# Reading Side-Chain Changes in a Thioredoxin Nanobody

The target is a thioredoxin from Ligilactobacillus, a member of a family of small redox proteins. The binder is a 112-residue nanobody, numbered sequentially along its chain rather than by an antibody scheme.

Target sequence: MAKKTNEHAFAEDIKQAPLVVVDFFADWCGPCKMMAPVLEQLERDFSVKGYRGQVKFLSVDVEHHRKLAEDRNVMNLPTLMIFENGVAKEKVVGYRKYGDLKRYLKEKLAEC

Starting nanobody: EVQLVESGGGLVQAGGSLRLSCVASGIDLSKYVMAWYRQPPGNERDWVATIFLVFKYYADSVKGRFTVSRDNAKNTLYLQMNSLEPEDTATYYCWDRKHKIWGQGTLVTVSS

In silico complex, binder last:
């Protein structure tokens, strides 16, 4: 499961791997619930020996971390913020299928 | 004491529109997750829409036809219902997630 982060830990957490994926979500967001198992599988996929340490998955519950979502200009849920070597690069807005997101993340990791 | 009072229900022909209101007292609506539910005759209460901050979500059955919104100055939640169908016939309730408070409901009847 993705590590929950917050306003205090965020800056350090986004530096913990060459590629960091931050899921902004809420419990009452239907598309977020559909995305959760996709992200869990991707976390497992990127935990194998060839990828270990290369991709970190984080999550932010916007209901409890309003300021973090506002500071990052998150306007829709789910939103994945993509950090490459600690630098914000891209936002992926909305539900994405497993295969599409897996291909996307492999491409992003190759760019690190 | 938190109170929610719905209004705007009535009889409308299929294809018509209605705007429901939910006036809140005892809370600031802008700070909480608010939702609309509906209860068709003889059935369970079904989720319709949720609003929190800029985030809005809808049940598939109403997506594209209904719009949830809020007027912070009037502390009022709205549900704009367009292209109404007989299946939309129900008592509509607003709901406050934090306090678990329901309004009394307003009846919407859609005739074919």
């Amino acid at each position: 499961m993705a590590k929950k982060t917050n306003e205090h830990a965020f800056a350090e957490d986004i530096k913990q791997a060459p590629l960091v994926v931050v899921d902004f979500f809420a419990d009452w967001c239907g598309p977020c619930k559909m995305m959760a198992p996709v992200l869990e599988q991707l976390e497992r996929d990127f935990s194998v020996k060839g990828y270990r340490g290369q991709v970190k998955f984080l999550s932010v519950d916007v209901e409890h971390h309003r300021k973090l979502a506002e500071d990052r200009n998150v306007m829709n849920l789910p939103t994945l913020m993509i950090f490459e070597n600690g630098v914000a690069k891209e936002k992926v807005v909305g539900y994405r299928k497993y295969g599409d997101l897996k291909r996307y993340l492999k491409e992003k990791l190759a760019e690190c | 004491e938190v109170q929610l009072v719905e209004s705007g229900g009535g009889l409308v022909q299929a294809g018509g529109s209605l705007r429901l209101s939910c006036v809140a007292s005892g809370i600031d609506l802008s700070k909480y997750v608010m939702a609309w539910y509906r209860q068709p005759p003889g059935n369970e209460r079904d989720w319709v829409a949720t609003i929190f901050l800029v985030f809005k979500y809808y049940a598939d059955s109403v997506k594209g036809r209904f719009t949830v919104s809020r007027d912070n100055a009037k502390n009022t939640l709205y549900l704009q219902m367009n292209s109404l169908e007989p299946e939309d016939t129900a008592t509509y309730y607003c709901w406050d997630r934090k306090h678990k408070i329901w309004g009394q409901g307003t009846l919407v009847t859609v005739s074919s």

The site on the target combines loop residues (Asp27, Trp28, Cys29, Val62, Glu63 and Val74 through Leu77) with helical ones (Gly30, Pro31, Arg66, Ala69 and Glu70). All structures and outcomes here are a model's predictions, plausible but untested by experiment. Each candidate is built from, and compared with, the best design so far, called the incumbent.

## Y57Q

Problem: Glutamine replaces the binder's Tyr57 in CDR2. How does this compare with the starting design?

Solution: The candidate is expected to be a stronger binder and becomes the incumbent. Tyr57 lies against the target's Trp28, Cys29 and Pro31 and hydrogen-bonds to the Leu77 backbone. Gln57 keeps only Trp28 and Cys29. A slimmer side chain may sit more comfortably here, but the contacts alone do not explain the gain.

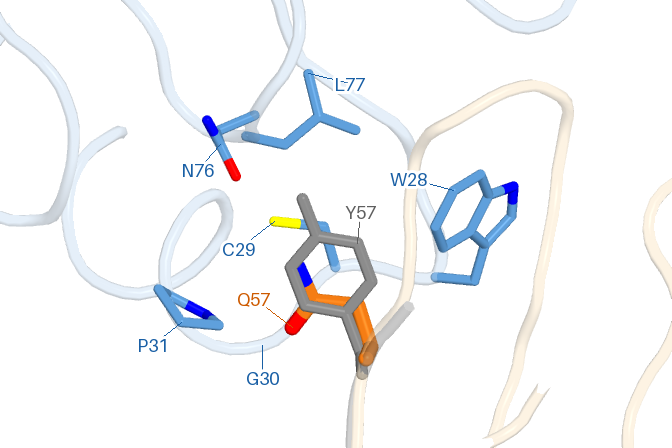
Y57Q near the target's Trp28, Cys29, Pro31 and Leu77, with the old side chain gray, the new one orange and target residues blue. Only one of the repeated predictions is pictured each time, with dashes for its possible hydrogen bonds; a bond that most other predictions lack is treated as absent in the text.

## F55L

Problem: What happens when the binder's Phe55, in CDR2, becomes leucine?

Solution: A much weaker binder is expected. Phe55 touches the target's Trp28, Val62 and the stretch from Val74 to Leu77. Leucine keeps all of these except Trp28, while the binder's Leu53 picks up the target's Glu70. Hydrophobicity alone seems insufficient: the aromatic ring probably matters because it also reaches Trp28.

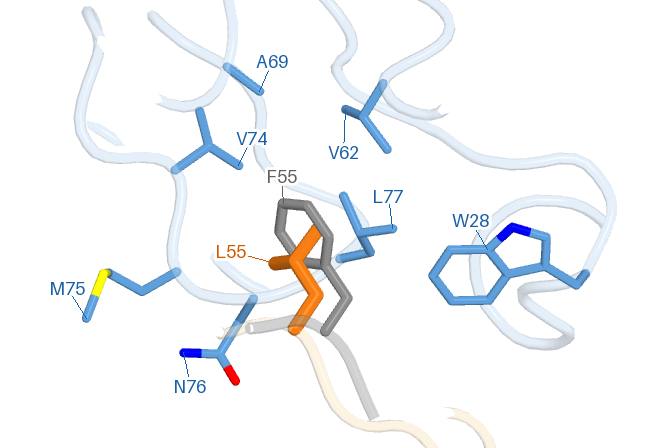
F55L among the target's Trp28, Val62 and Val74 through Leu77.

## L53I

Problem: The binder's Leu53, in CDR2, becomes its isomer isoleucine. Does the branching matter?

Solution: This candidate is expected to bind about as well as the incumbent, which stays. Both side chains rest against the target's Arg66, suggesting that this contact is indifferent to where the chain branches.

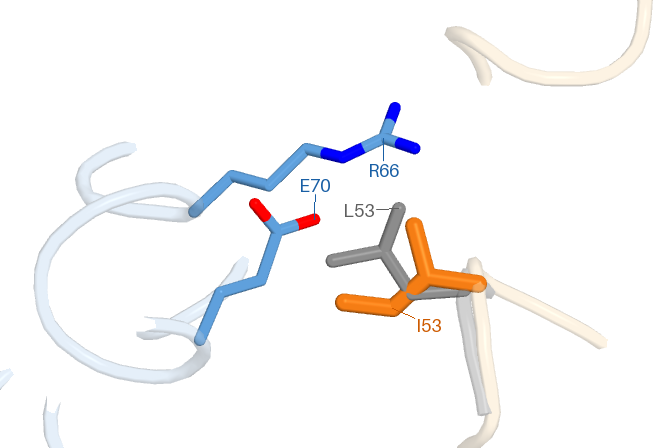
L53I beside the target's Arg66 and Glu70.

## L53M/F55S

Problem: In CDR2, Leu53 becomes methionine and Phe55 becomes serine. How does the pair fare?

Solution: The result is expected to be a far weaker binder. The model cannot place it reliably, so no new contacts can be read. A small, polar serine is unlikely to cover the target's Trp28, Val62 and Leu77 as Phe55 does. That agrees with F55L, though methionine's effect near the target's Arg66 cannot be separated out.

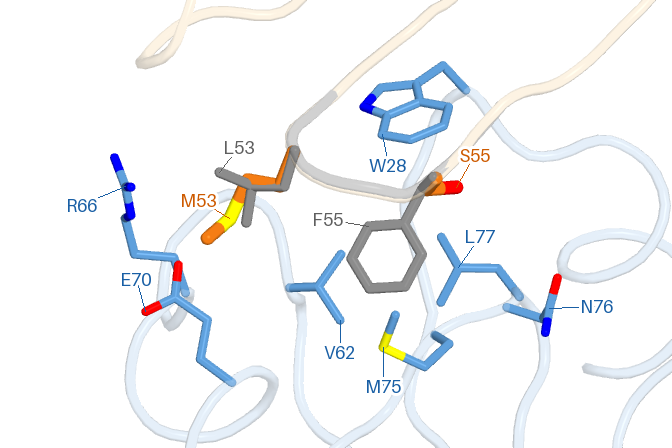
L53M/F55S laid onto the earlier design's pose, near the target's Trp28, Val62, Arg66 and Leu77.

## F52Y

Problem: Tyrosine adds a hydroxyl to the binder's Phe52 in CDR2. What follows?

Solution: Expect a much weaker binder. In the incumbent, Phe52 sits against the target's Trp28 and Glu63, whereas the tyrosine version has no dependable binding arrangement. The ring may occupy a snug space with no room for an extra polar group.

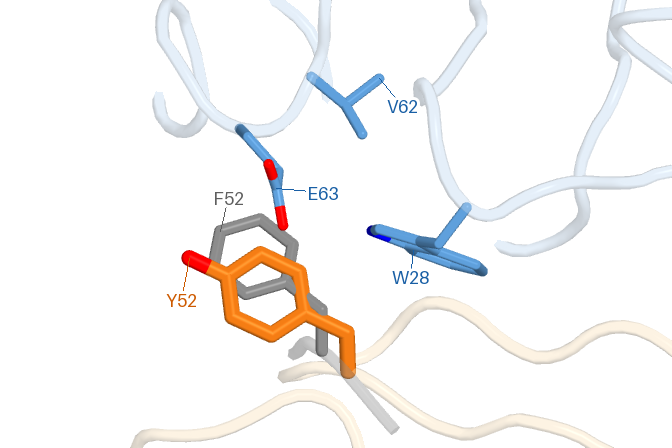
F52Y beside the target's Trp28, Val62 and Glu63.

## K31L/Q57H

Problem: Lys31 in CDR1 becomes leucine, and Gln57 in CDR2 becomes histidine. What is the net effect?

Solution: Together they give what is expected to be a weaker binder. Position 31 only grazes the target's Arg66 with either residue. His57 keeps the target's Cys29, gives up Trp28, and gains Leu77 along with a hydrogen bond to its backbone. Tyr57 makes that bond too, so it appears to be no guarantee of improvement, but neither change can be blamed alone.

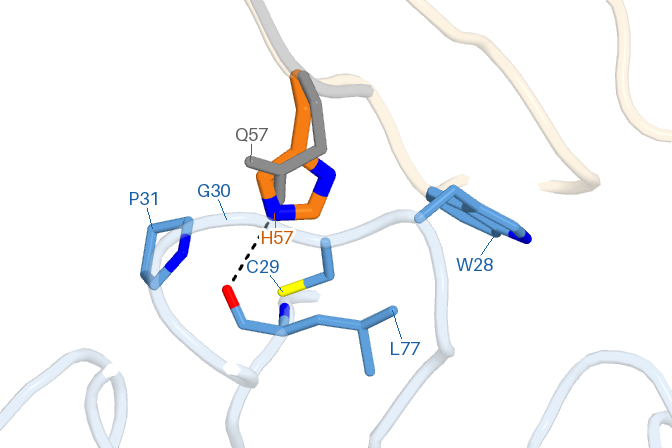
Q57H near the target's Trp28, Cys29 and Leu77.

## V54L

Problem: The binder's Val54, in CDR2, grows by one carbon to leucine. Is that stronger or weaker?

Solution: It is expected to be a far weaker binder. Val54 leans on the target's Met75, but with leucine the model finds no convincing complex. The contacts offer no explanation for so large a response to a conservative change.

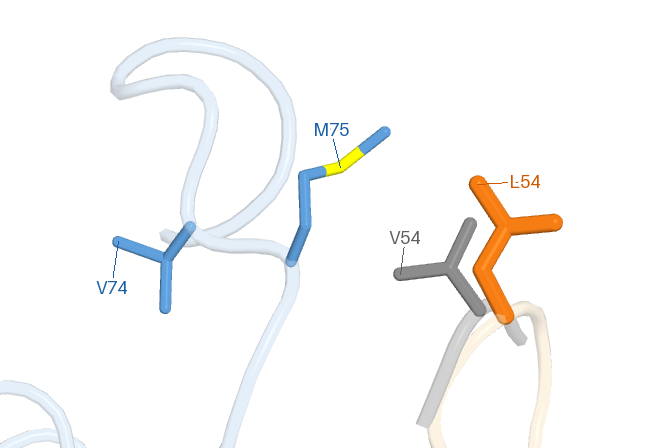
V54L next to the target's Val74 and Met75.

## V33I/R97K

Problem: Val33 in CDR1 becomes isoleucine, and Arg97 in CDR3 becomes lysine. How do these similar residues perform?

Solution: The pair is expected to make a much weaker binder. In the incumbent, both positions touch the target's Trp28; Val33 also meets Glu63, with which Arg97 forms a salt bridge. The candidate's placement is uncertain. Isoleucine may crowd this corner, or lysine may fail to replace arginine's flat guanidinium group, or both.

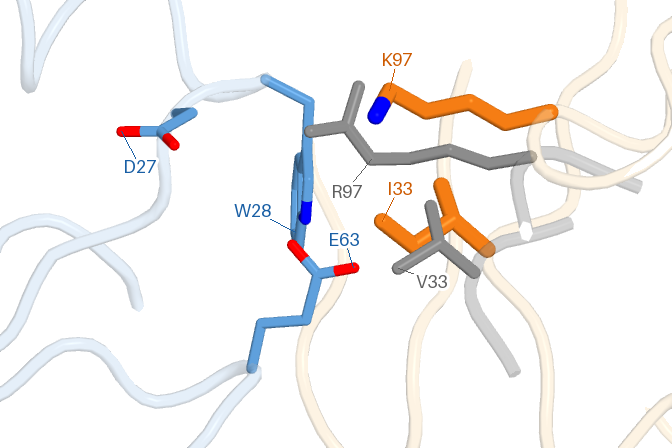
V33I/R97K around the target's Asp27, Trp28 and Glu63.

## R97A

Problem: What if the binder's Arg97 alone changes, to alanine?

Solution: Here a far weaker binder is expected, with no trustworthy docked structure. Alanine has neither the charge to pair with the target's Glu63 nor arginine's reach toward Trp28. This single change shows that the prediction depends on Arg97, without revealing which role matters more.

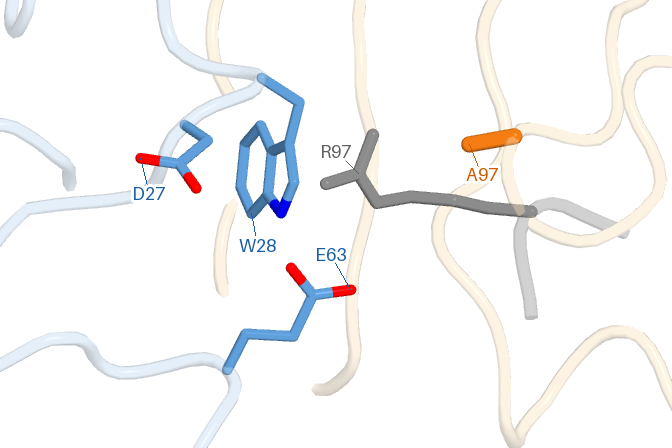
R97A near the target's Asp27, Trp28 and Glu63.

## V54W

Problem: Tryptophan takes the place of the binder's Val54 in CDR2. What does the large ring do?

Solution: This design is expected to be a stronger binder and takes over as incumbent. Where valine meets only the target's Met75, Trp54 also reaches Ala69 and Glu70 and hydrogen-bonds to the Val74 backbone. Since leucine fares badly here, extra bulk is an unlikely explanation by itself. The indole's flat face and NH donor probably suit this patch.

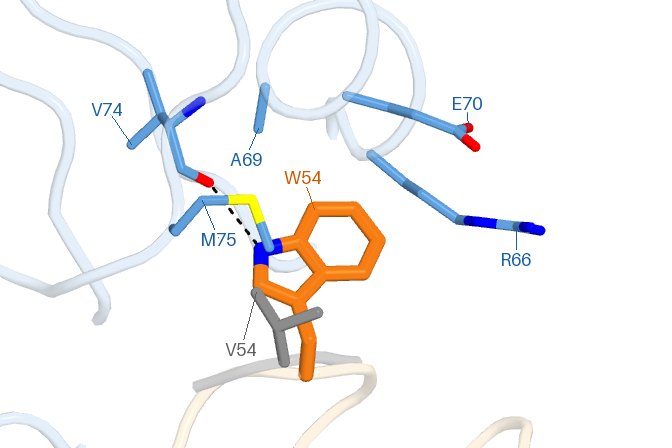
V54W among the target's Arg66, Ala69, Glu70, Val74 and Met75.

## L53A/H99R

Problem: Leu53 in CDR2 becomes alanine, and His99 in CDR3 becomes arginine. How does the combination compare?

Solution: A stronger binder is expected, so both changes carry forward in the new incumbent. Ala53 still touches the target's Arg66, and the binder's Trp54 now does so too. Position 99 has no lasting target contact before or after. Trimming position 53 may let Arg66 settle against the tryptophan, although the credit cannot be assigned to either change alone.

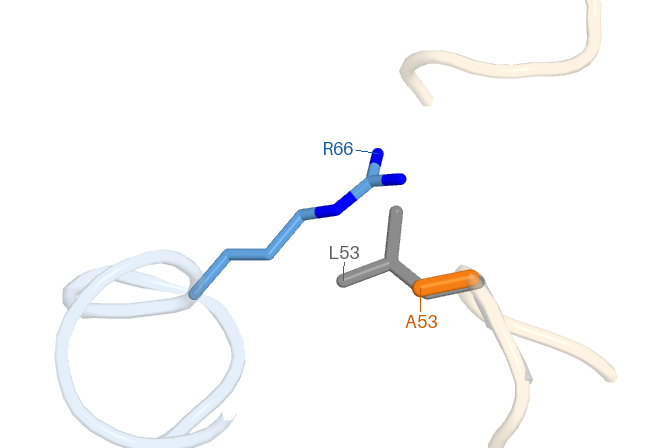
L53A beside the target's Arg66.

## F52I

Problem: The binder's Phe52 becomes isoleucine. What comes of trading a ring for a branched chain?

Solution: The candidate is expected to be a much weaker binder. Phe52's contacts with the target's Trp28 and Glu63 give way to a complex the model cannot settle. Taken with F52Y, this suggests that the position needs phenylalanine's particular shape, and that being aromatic or hydrophobic is not enough.

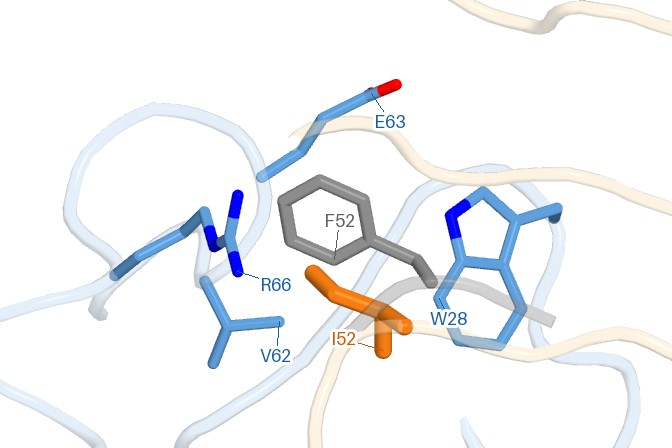
F52I near the target's Trp28, Val62, Glu63 and Arg66.

## F52L/F55L

Problem: Both CDR2 phenylalanines, Phe52 and Phe55, become leucine. What is the result?

Solution: This too is expected to be a far weaker binder, and its position on the target is unresolved. Both rings touch the target's Trp28 in the incumbent, and Phe55 by now reaches Ala69 as well. F55L is very costly by itself in an earlier design, so this result says little about leucine at 52.

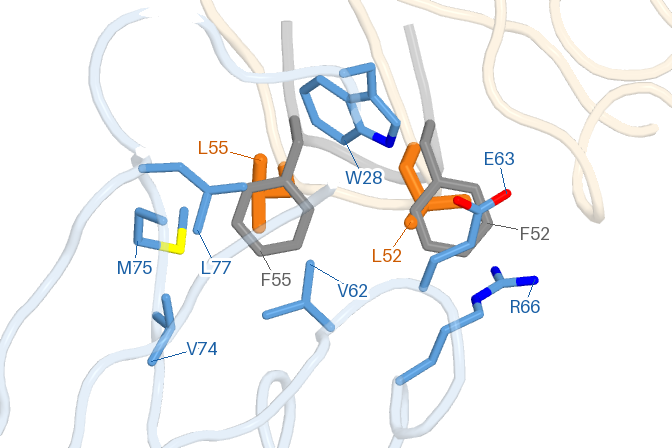
F52L/F55L among the target's Trp28, Val62, Glu63, Met75 and Leu77.

## W54G

Problem: Glycine replaces the binder's Trp54. How does the design respond?

Solution: Expect a far weaker binder. Gly54 merely brushes the target's Met75, losing Arg66, Ala69, Glu70 and the hydrogen bond to Val74. The binder's Phe52 now meets the target's Arg66, but the binder's framework Arg70 also comes close to that like charge. Lost packing probably dominates, perhaps compounded by repulsion and a floppier loop.

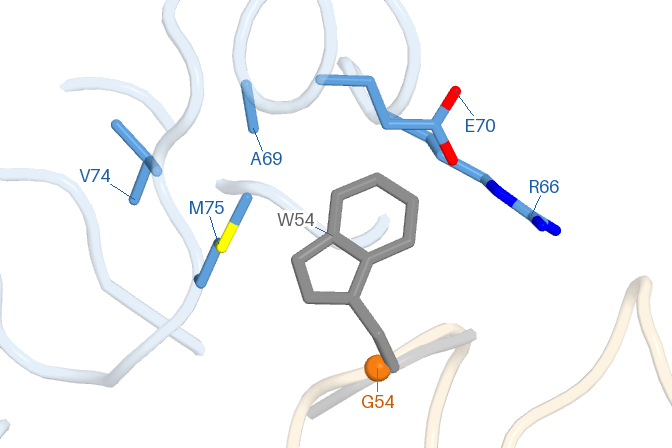
W54G near the target's Arg66, Ala69, Glu70, Val74 and Met75.

## W54P

Problem: How does proline fare in place of the binder's Trp54?

Solution: It is expected to be a weaker binder, though the drop is smaller than with glycine. Of tryptophan's contacts, Pro54 keeps only the target's Met75. Around the target's Arg66, the binder's Phe52 gains contact, Ala53 trades packing for a backbone hydrogen bond, and Arg70 again brings a positive charge near. The retained packing and new bond may soften the loss.

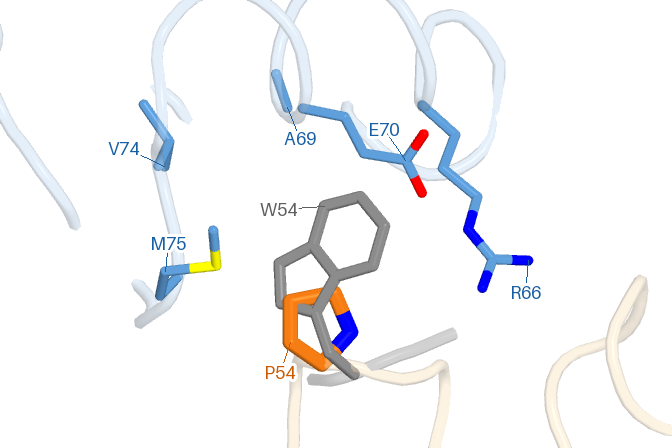
W54P near the target's Arg66, Ala69, Glu70, Val74 and Met75.

## A53E

Problem: The binder's Ala53 becomes glutamate. What does a negative charge do here?

Solution: The design is expected to be a much weaker binder. Glu53 keeps alanine's contact with the target's Arg66 and adds a salt bridge to it, so the contacts do not account for the loss. Stripping water from the carboxylate may cost more than the pairing returns, or the target's nearby Glu70 may repel it.

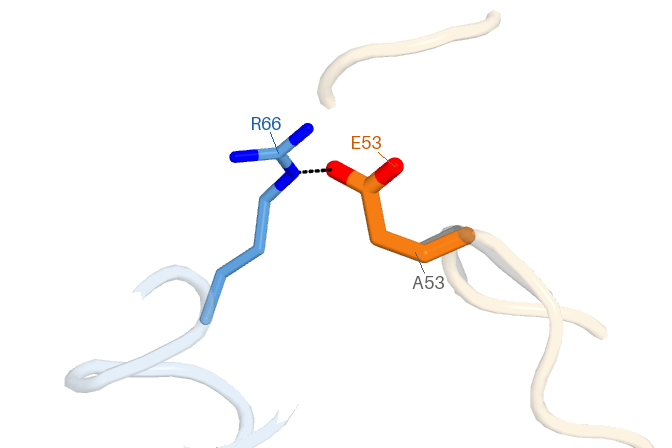
A53E beside the target's Arg66.

## What the target asks of a binder

The best design overall carries L53A/V54W/Y57Q/H99R. It is expected to be a far stronger binder than the starting nanobody, and its interface is modelled with confidence.

Final nanobody: EVQLVESGGGLVQAGGSLRLSCVASGIDLSKYVMAWYRQPPGNERDWVATIFAWFKQYADSVKGRFTVSRDNAKNTLYLQMNSLEPEDTATYYCWDRKRKIWGQGTLVTVSS

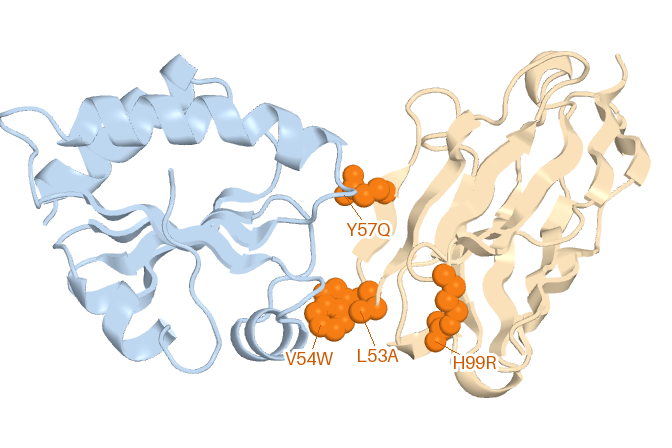
The whole final complex, with the target pale blue, the binder pale orange and side chains that differ from the start as orange spheres.

The predictions favor close packing around the target's Trp28, which the binder's Val33, Thr50, Phe52, Phe55, Gln57 and Arg97 all touch. Phenylalanine is preferred at 52 and at 55, where it also spans the target's Val62, Ala69 and Val74 through Leu77. Glutamine does better than tyrosine at 57. Arginine is favored at 97, although the final model shows only its Trp28 contact and no salt bridge to Glu63.

Toward the target's Arg66, Ala69, Glu70 and Met75, the predictions favor tryptophan at binder position 54, with its hydrogen bond to the Val74 backbone. An uncharged, nonpolar residue suits 53; the best design has alanine there, introduced together with Arg99.

The predictions argue against aliphatic replacements for the phenylalanines, tyrosine at 52, leucine, glycine or proline at 54, alanine at 97 and glutamate at 53. On this surface they appear to reward a well-fitting shape more reliably than an added salt bridge or hydrogen bond.